# Reshaping a nanobody against a DP-EP family protein

## The starting design

The target was a DP-EP family protein from Lacimicrobium, possibly a single domain of it, and the binder was a 117-residue nanobody. All structures and binding effects described here were predicted by computation, and none was measured in a laboratory.

Target: MTDTPQIEFKVTVDISVTPPVFTIYNQQGHIDNNPINVTENNTRIIYRLKDNNDGLKFIAPEVSDDPHGDITPSISEDGQTLTITDSDADNETICVRLVVIQANSPDTHYVSQDPQIRNRPPA

Starting nanobody: QVQLAESGGGLVQPGGSLRLSCSASGGNFEYYIMGWYRQAPGKQRELVASIYDFGGSITNYADSVKGRFTISRDNVEKRVYLEMNNLKPEDTAVYYCNARRVFSSYWGQGTQVTVSS

A model of the two together, with the target as the first chain:
């Protein structure tokens, strides 16, 4: 775990609008909604919910264009942390959309608008 | 693609118990919110219970079944259960298993539960 590449983000989700607005903050606290460029195998991408006054929890993200199964998600017991392990940083674009629910109203899924991960091999 | 098959329905006396089982096929079973719904004749299908446990466990129950019904799942065997105790005539319905993600929803064919003296 601790000797693998890691990229950490904080996430706010505004469910008062349709479609919901996901805002991604990098480790410096700056908004960075661009797709993540992953260049190293087995990179761990960590999303932590912040300012969560709506009782939101991550559920399994929607993954598309991952024919080799490179994306492995895991979710913390409190639902506040999503970890995505990208096992192979090949020259492919993998579309990962974050999904949250309110624990007391699980029939409504809130999904991010844009893909979150773009793999690029090392130079 | 997920295929679901329910079993365990039947005729039972008021106050009795039944255990419904739902078997699933298809990948990534653990990523789905699993649920039991029911539909009585002339009524809309309603949520009975749902369960999601990828990470922490999240369960929900309809108010009419709280304390009497228990939902559980086995992610290794890809099964979902509904233990129904202290059954009442108003619990009579066809019970459906459901597997759901944001863009996908799959249903079983249903199993009849009849509570009658």
């Amino acid at each position: 775990m601790t000797d693998t590449p890691q990229i950490e983000f904080k996430v706010t989700v505004d469910i008062s609008v349709t479609p919901p607005v996901f805002t991604i903050y990098n480790q410096q606290g700056h908004i960075d909604n661009n797709p993540i460029n992953v260049t190293e195998n087995n990179t761990r991408i960590i999303y932590r919910l912040k300012d969560n006054n709506d009782g939101l929890k991550f559920i399994a993200p929607e993954v598309s264009d991952d024919p080799h199964g490179d994306i492995t998600p895991s979710i913390s017991e409190d639902g506040q942390t999503l970890t995505i392990t990208d096992s192979d940083a090949d020259n492919e674009t993998i579309c990962v959309r974050l999904v949250v629910i309110q624990a007391n109203s699980p029939d409504t899924h809130y999904v991010s608008q844009d893909p979150q991960i773009r793999n690029r091999p090392p130079a | 693609q997920v295929q679901l098959a329910e079993s365990g329905g039947g005729l039972v006396q008021p106050g009795g118990s039944l255990r419904l089982s739902c078997s699933a096929s298809g990948g990534n079973f653990e990523y789905y919110i699993m649920g039991w719904y029911r539909q009585a004749p002339g009524k809309q299908r309603e949520l009975v219970a749902s369960i999601y446990d990828f990470g922490g466990s999240i369960t929900n129950y309809a108010d009419s079944v709280k304390g009497r019904f228990t939902i559980s799942r086995d992610n290794v065997e890809k099964r979902v259960y509904l233990e129904m105790n202290n059954l009442k005539p108003e619990d009579t319905a066809v019970y459906y298993c459901n597997a759901r993600r944001v863009f996908s929803s799959y249903w079983g064919q249903g199993t009849q539960v009849t509570v009658s003296s």

Residues are numbered sequentially along each chain, not by an antibody numbering scheme.

The nanobody sat across several target loops and short stretches of strand. In CDR1, Y31 rested on target A60 and P73. In CDR2, Y52 lay against target I59, F54 covered target A60 and P73 to I75, G56 made a backbone hydrogen bond with target E77, and I58 touched target K57 and A103. Framework N60 reached target A103 and P106. In CDR3, R100 and R101 formed salt bridges with target D107 and E62 respectively, while V102 and F103 leaned on target E62 and V111.

Each trial altered the baseline, meaning the best design up to that point. Replacements always refer to nanobody residues.

## Trial 1: Y52->N

The Y52->N replacement was predicted to compromise affinity severely. In CDR2, the tyrosine had packed on target I59 and hydrogen-bonded to the backbone of target A60. With asparagine, no reliable pose emerged. Asparagine can also form hydrogen bonds, but it probably lacked the reach and the ring surface needed here.

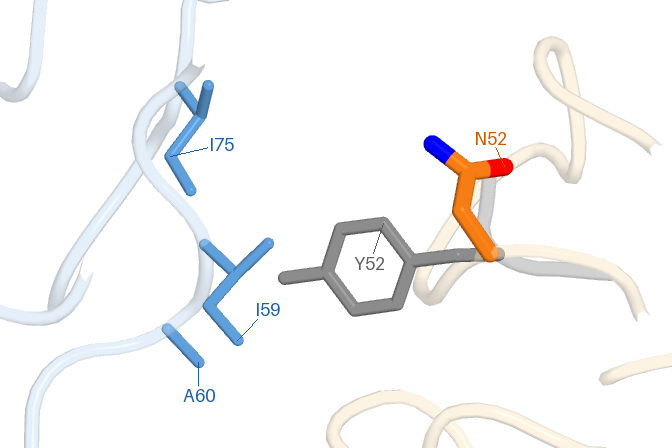
Y52->N laid onto the earlier design's pose near target I59, A60 and I75, with the old side chain gray, the new one orange and target residues blue. Each close-up shows one of several predicted models, with close polar atoms joined by dashes; only those that persist from model to model count as bonds in the text.

## Trial 2: G55->N

Against the baseline, G55->N was computed to bind far more weakly. This CDR2 glycine only grazed target I75, S76 and E77, yet the variant had no dependable pose. Glycine fits tight spaces and allows unusual backbone angles, either of which may have mattered.

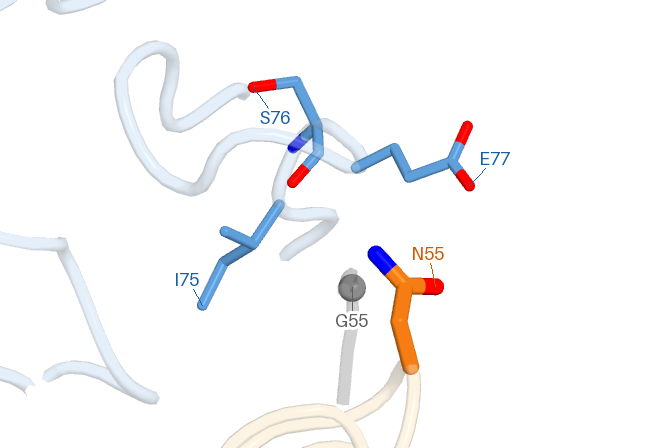
G55->N beside target I75, S76 and E77.

## Trial 3: G56->L

The G56->L variant was expected to associate more readily than the baseline. CDR2 gave up its backbone hydrogen bond with target E77, and nanobody I58 lost touch with target K57, but the leucine packed on target K57 and G79. Lysine has a long hydrocarbon stem, and covering it plausibly outweighed those losses. L56 was carried forward.

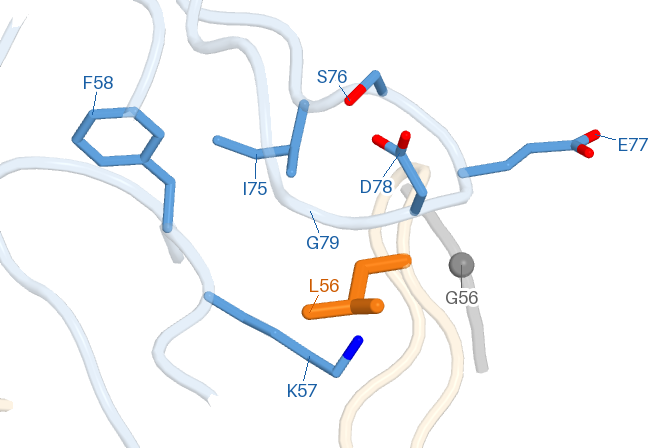
G56->L near target K57, E77 and G79.

## Trial 4: I58->L

In the predictions, I58->L left affinity about where it was. At this CDR2 position, isoleucine touched target A103, and leucine touched both A103 and K57. The two side chains are similar in size and greasiness, and the added contact brought no clear benefit. I58 stayed.

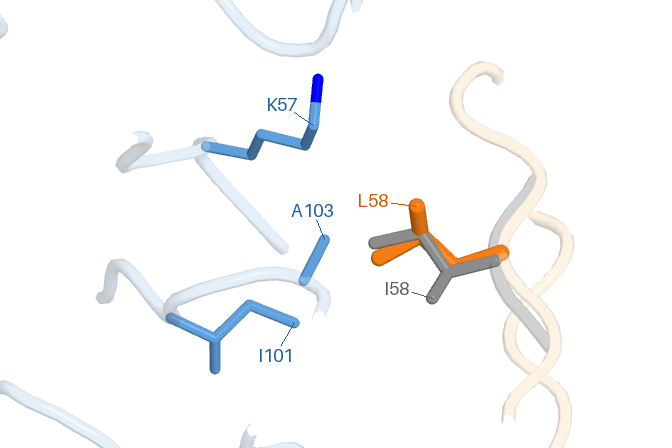
I58->L among target K57, I101 and A103.

## Trial 5: R101->L

Compared with the baseline, R101->L gave much weaker predicted binding. The CDR3 arginine had made a salt bridge with target E62 and a hydrogen bond to the backbone of target P61. Leucine can do neither and merely brushed target H109. Nanobody F54 also slipped off target S74. The arginine appeared to be a polar anchor.

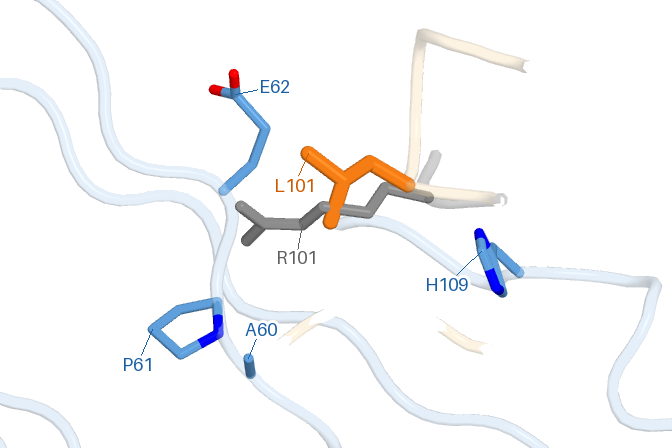
R101->L near target P61, E62 and H109.

## Trial 6: F54->E

The F54->E variant was modelled as associating far less readily. In CDR2, the phenylalanine ring had spread over target A60, P73, S74 and I75, and glutamate yielded no trustworthy pose. This largely nonpolar patch offered no positive partner, so burying a negative charge there would likely be costly.

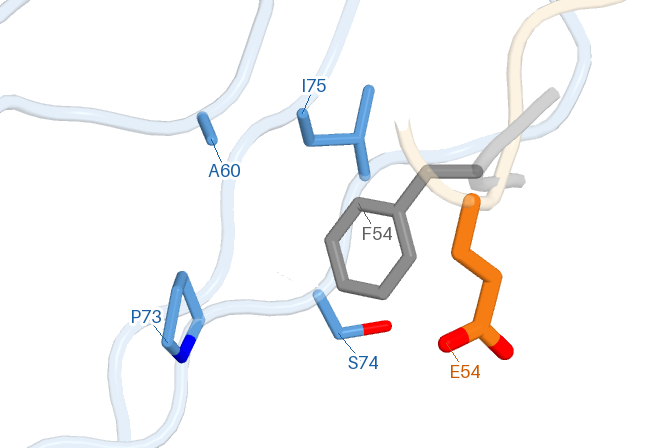
F54->E facing target A60, P73, S74 and I75.

## Trial 7: F103->Y

The F103->Y replacement was predicted to spare affinity. The CDR3 ring kept its contact with target E62 but lost the one with V111, and the new hydroxyl made no hydrogen bond to the target. Either aromatic residue seemed acceptable, and the baseline kept F103.

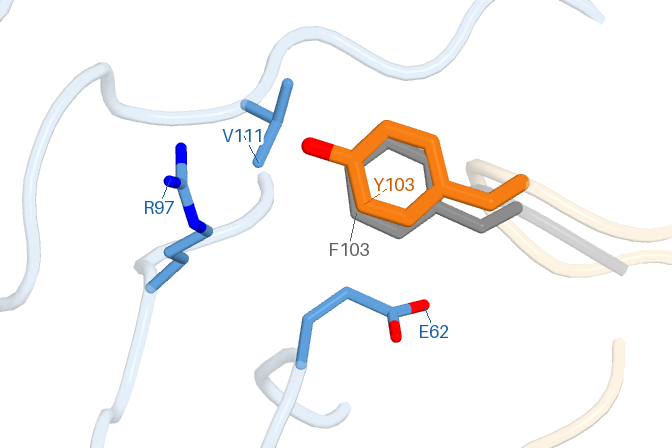
F103->Y near target E62, R97 and V111.

## Trial 8: V102->T

Next to the baseline, V102->T was computed to bind more strongly. The CDR3 valine had packed on target E62, V99, H109 and V111, with a hydrogen bond from its backbone to E62. Threonine lost only the V99 contact, while adding side-chain hydrogen bonds to E62 and H109 and a backbone bond to H109. It has nearly the shape of valine, so it probably satisfied these polar neighbours without upsetting the fit. T102 joined L56 in the baseline.

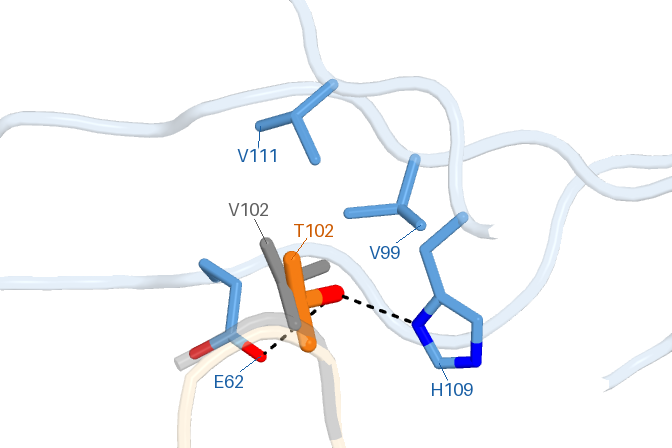
V102->T among target E62, V99, H109 and V111.

## Trial 9: R101->K

The R101->K variant was expected to associate less readily than the baseline. Lysine kept the positive charge but lost both the salt bridge with target E62 and the bond to the backbone of target P61, only skimming E62 and H109. Together with the leucine result, this suggested that the site needed arginine's longer reach and its several hydrogen-bond donors.

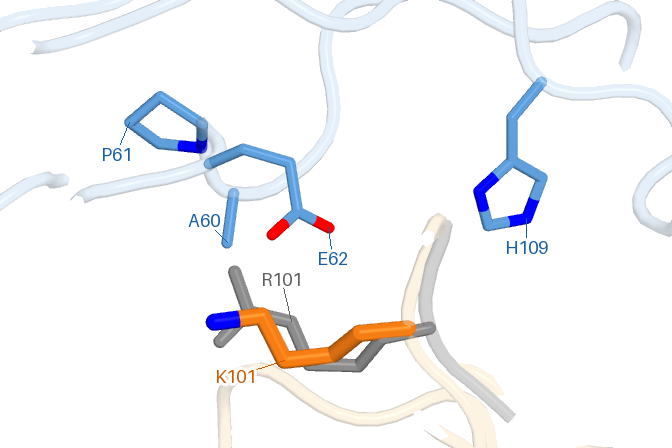
R101->K near target P61, E62 and H109.

## Trial 10: I58->W + F103->L

Together, I58->W + F103->L sharply reduced predicted affinity. In CDR2, tryptophan contacted target I101 and P106 in place of A103. In CDR3, leucine stayed on target E62 and gained a backbone hydrogen bond to it, but lost the ring's contacts with target R97 and V111. Nanobody N60 let go of target A103 and P106, and nanobody T102 lost a hydrogen bond to E62. Extra bulk at one site or lost packing at the other could have been responsible.

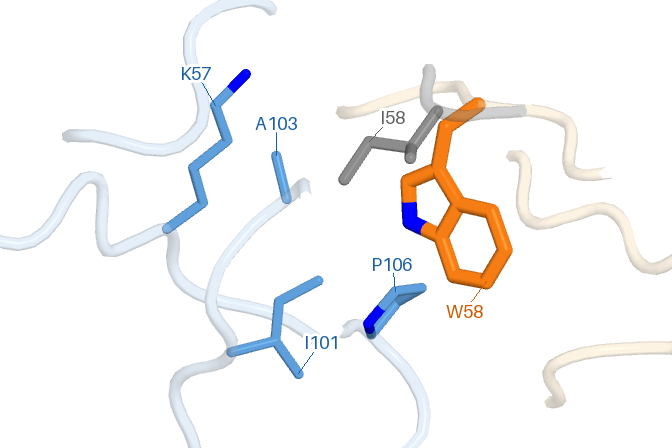
I58->W near target K57, I101, A103 and P106.

## Trial 11: G55->Y

Relative to the baseline, G55->Y was modelled as a far weaker binder. The tyrosine packed on target S74 and I75, where glycine had made little contact, and nanobody I33 and L56 picked up target H109 and I75 respectively. However, nanobody F54 lost target S74, L56 lost target G79, and R100 lost its salt bridge with target D107. As with asparagine, adding a side chain here seemed to disturb the wider fit.

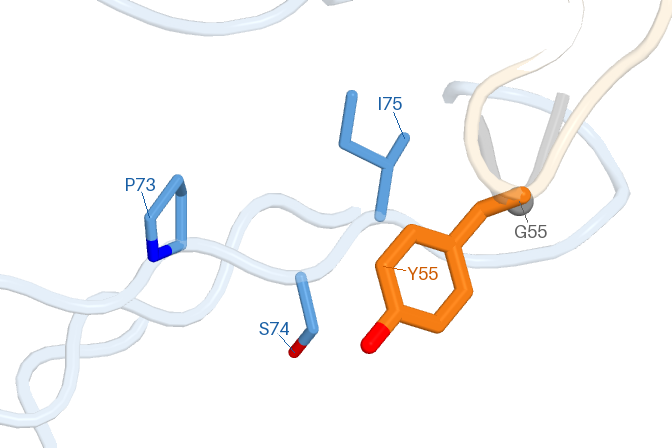
G55->Y beside target P73, S74 and I75.

## Trial 12: F54->P

The F54->P variant was predicted to associate much less readily. The ring's contacts with target A60, P73, S74 and I75 gave way to an uncertain pose. Proline is uncharged, so avoiding charge was evidently not enough. It offers less surface than phenylalanine and may also have distorted CDR2.

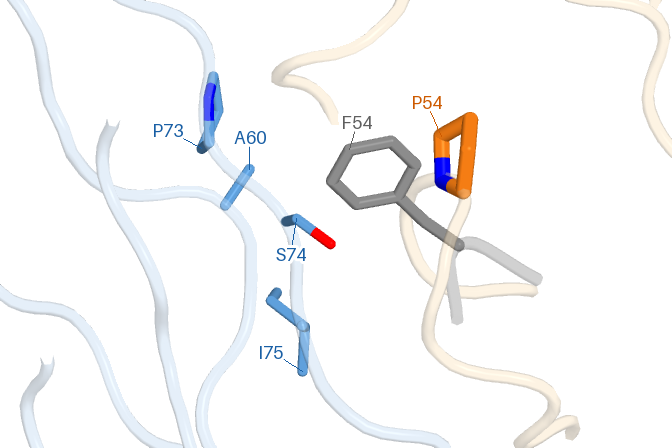
F54->P facing target A60, P73, S74 and I75.

## Trial 13: I33->E + F54->Y

The I33->E + F54->Y pair was computed to damage affinity badly. In CDR1, I33 had rested on target P106, while F54 had covered the patch around target P73. The variant could not be placed with confidence. Glutamate may have been repelled by target D107, or the tyrosine hydroxyl may have fitted poorly, and the trial could not separate these possibilities.

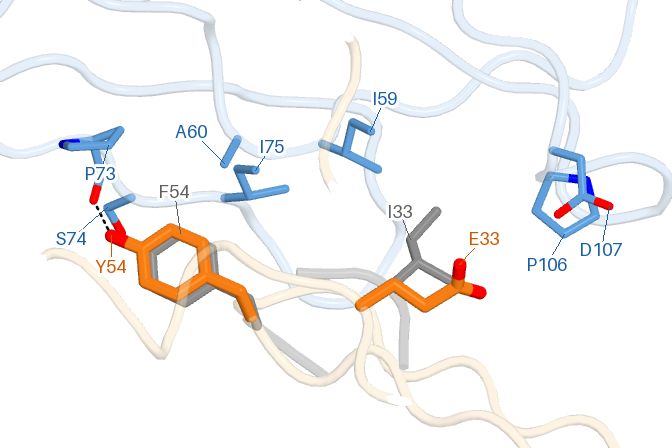
I33->E + F54->Y near target A60, P73, I75, P106 and D107.

## Trial 14: I33->V + L56->G

Against the baseline, I33->V + L56->G was expected to bind far more weakly. The shorter valine in CDR1 hardly reached target P106. Glycine surrendered the packing on target K57 and G79, although it restored the backbone bond with target E77, and nanobody I58 regained K57. Nanobody R100 lost its salt bridge with target D107. Both replacements removed nonpolar surface, and either could have contributed.

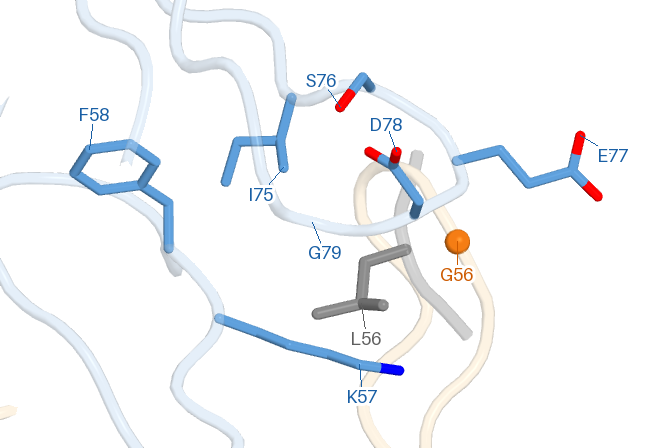
L56->G near target K57, E77 and G79.

## Trial 15: I33->F + S50->R

The I33->F + S50->R variant was modelled as associating more readily than the baseline. Phenylalanine extended the CDR1 contact from target P106 to I59 and H109. In CDR2, serine had scarcely met P106, whereas arginine packed on it and formed a salt bridge with target D107. Nanobody R100 gained a bond to the D107 backbone and a contact with H109.

In exchange, nanobody N60 lost target A103 and P106, and T102 lost its backbone bond to H109. Fuller packing and a second positive partner for D107 plausibly paid for this, though neither replacement was tested alone. Both were carried forward.

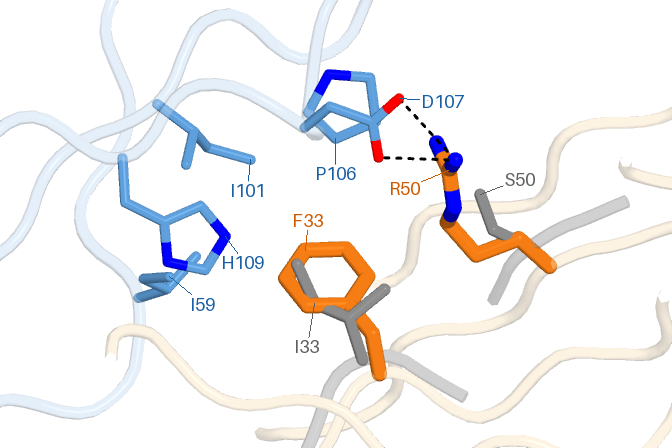
I33->F + S50->R near target I59, P106, D107 and H109.

## Trial 16: L56->G

On its own, L56->G was predicted to cut affinity steeply. With the leucine gone from target K57 and G79, no convincing pose remained. The starting design had managed with glycine, so the contacts did not fully explain the size of the loss, but its direction agreed with trial 3.

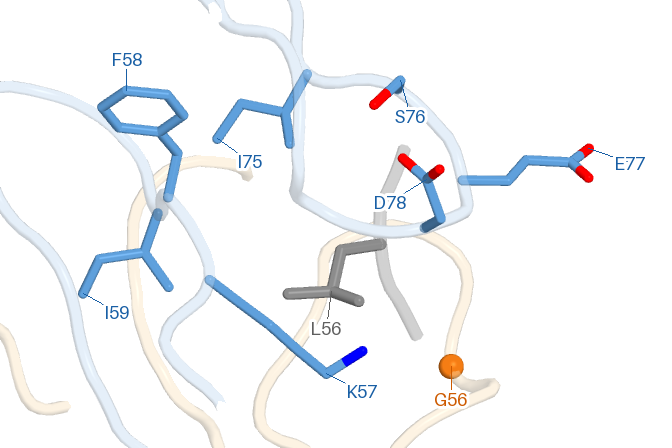
L56->G laid onto the earlier design's pose near target K57, I75 and E77.

## Trial 17: S104->T

Compared with the baseline, S104->T gave equivalent predicted binding. Neither residue made a lasting contact with the target from this CDR3 position, so the extra methyl group presumably had little to act on. S104 was retained.

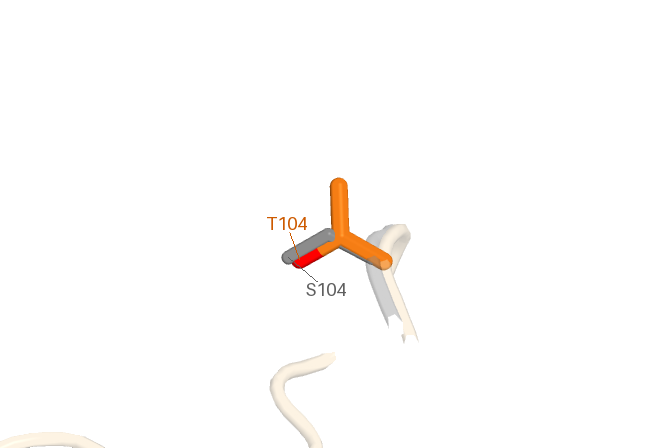
S104->T, with no target residue close enough to be drawn.

## Trial 18: Y52->L + G55->N

The Y52->L + G55->N variant was expected to associate far less readily, and it had no reliable pose. Leucine could not supply the tyrosine's hydrogen bond to the backbone of target A60, even if it could pack on target I59. However, G55->N had been very damaging alone on the starting design, so the leucine's share remained unknown.

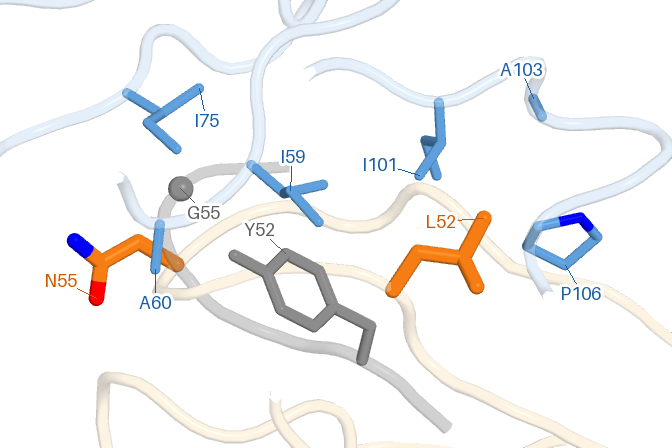
Y52->L + G55->N near target I59, A60 and I75.

## The final design

The best design came from trial 15 and carried I33->F + S50->R + G56->L + V102->T. It was predicted to bind far better than the starting nanobody, with a confidently modelled interface.

Final nanobody: QVQLAESGGGLVQPGGSLRLSCSASGGNFEYYFMGWYRQAPGKQRELVARIYDFGLSITNYADSVKGRFTISRDNVEKRVYLEMNNLKPEDTAVYYCNARRTFSSYWGQGTQVTVSS

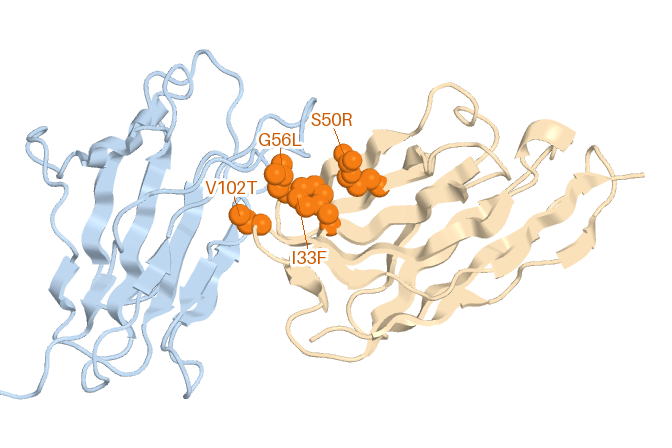
The whole final complex, with the target pale blue, the nanobody pale orange and the side chains that differ from the start as orange spheres.

## What this target wants from a binder

The predictions favored aromatic rings over the target's I59, A60 and P73 to I75 surface, supplied by nanobody Y52 and F54, with the untested Y31 alongside. They also favored glycine at nanobody position 55 and leucine at 56, the latter lying on target K57 and G79.

Around target E62, the preferred nanobody residues were arginine at 101 and threonine at 102, whose hydroxyl also reached target H109. Around target P106 and D107, the predictions favored nanobody F33 and R50 as a pair, next to R100. Conservative replacements at nanobody positions 58, 103 and 104 made little difference.

The changes to avoid, by these predictions, were asparagine at nanobody position 52, glutamate or proline at 54, added side chains at 55, a return to glycine at 56, and leucine or even lysine at 101.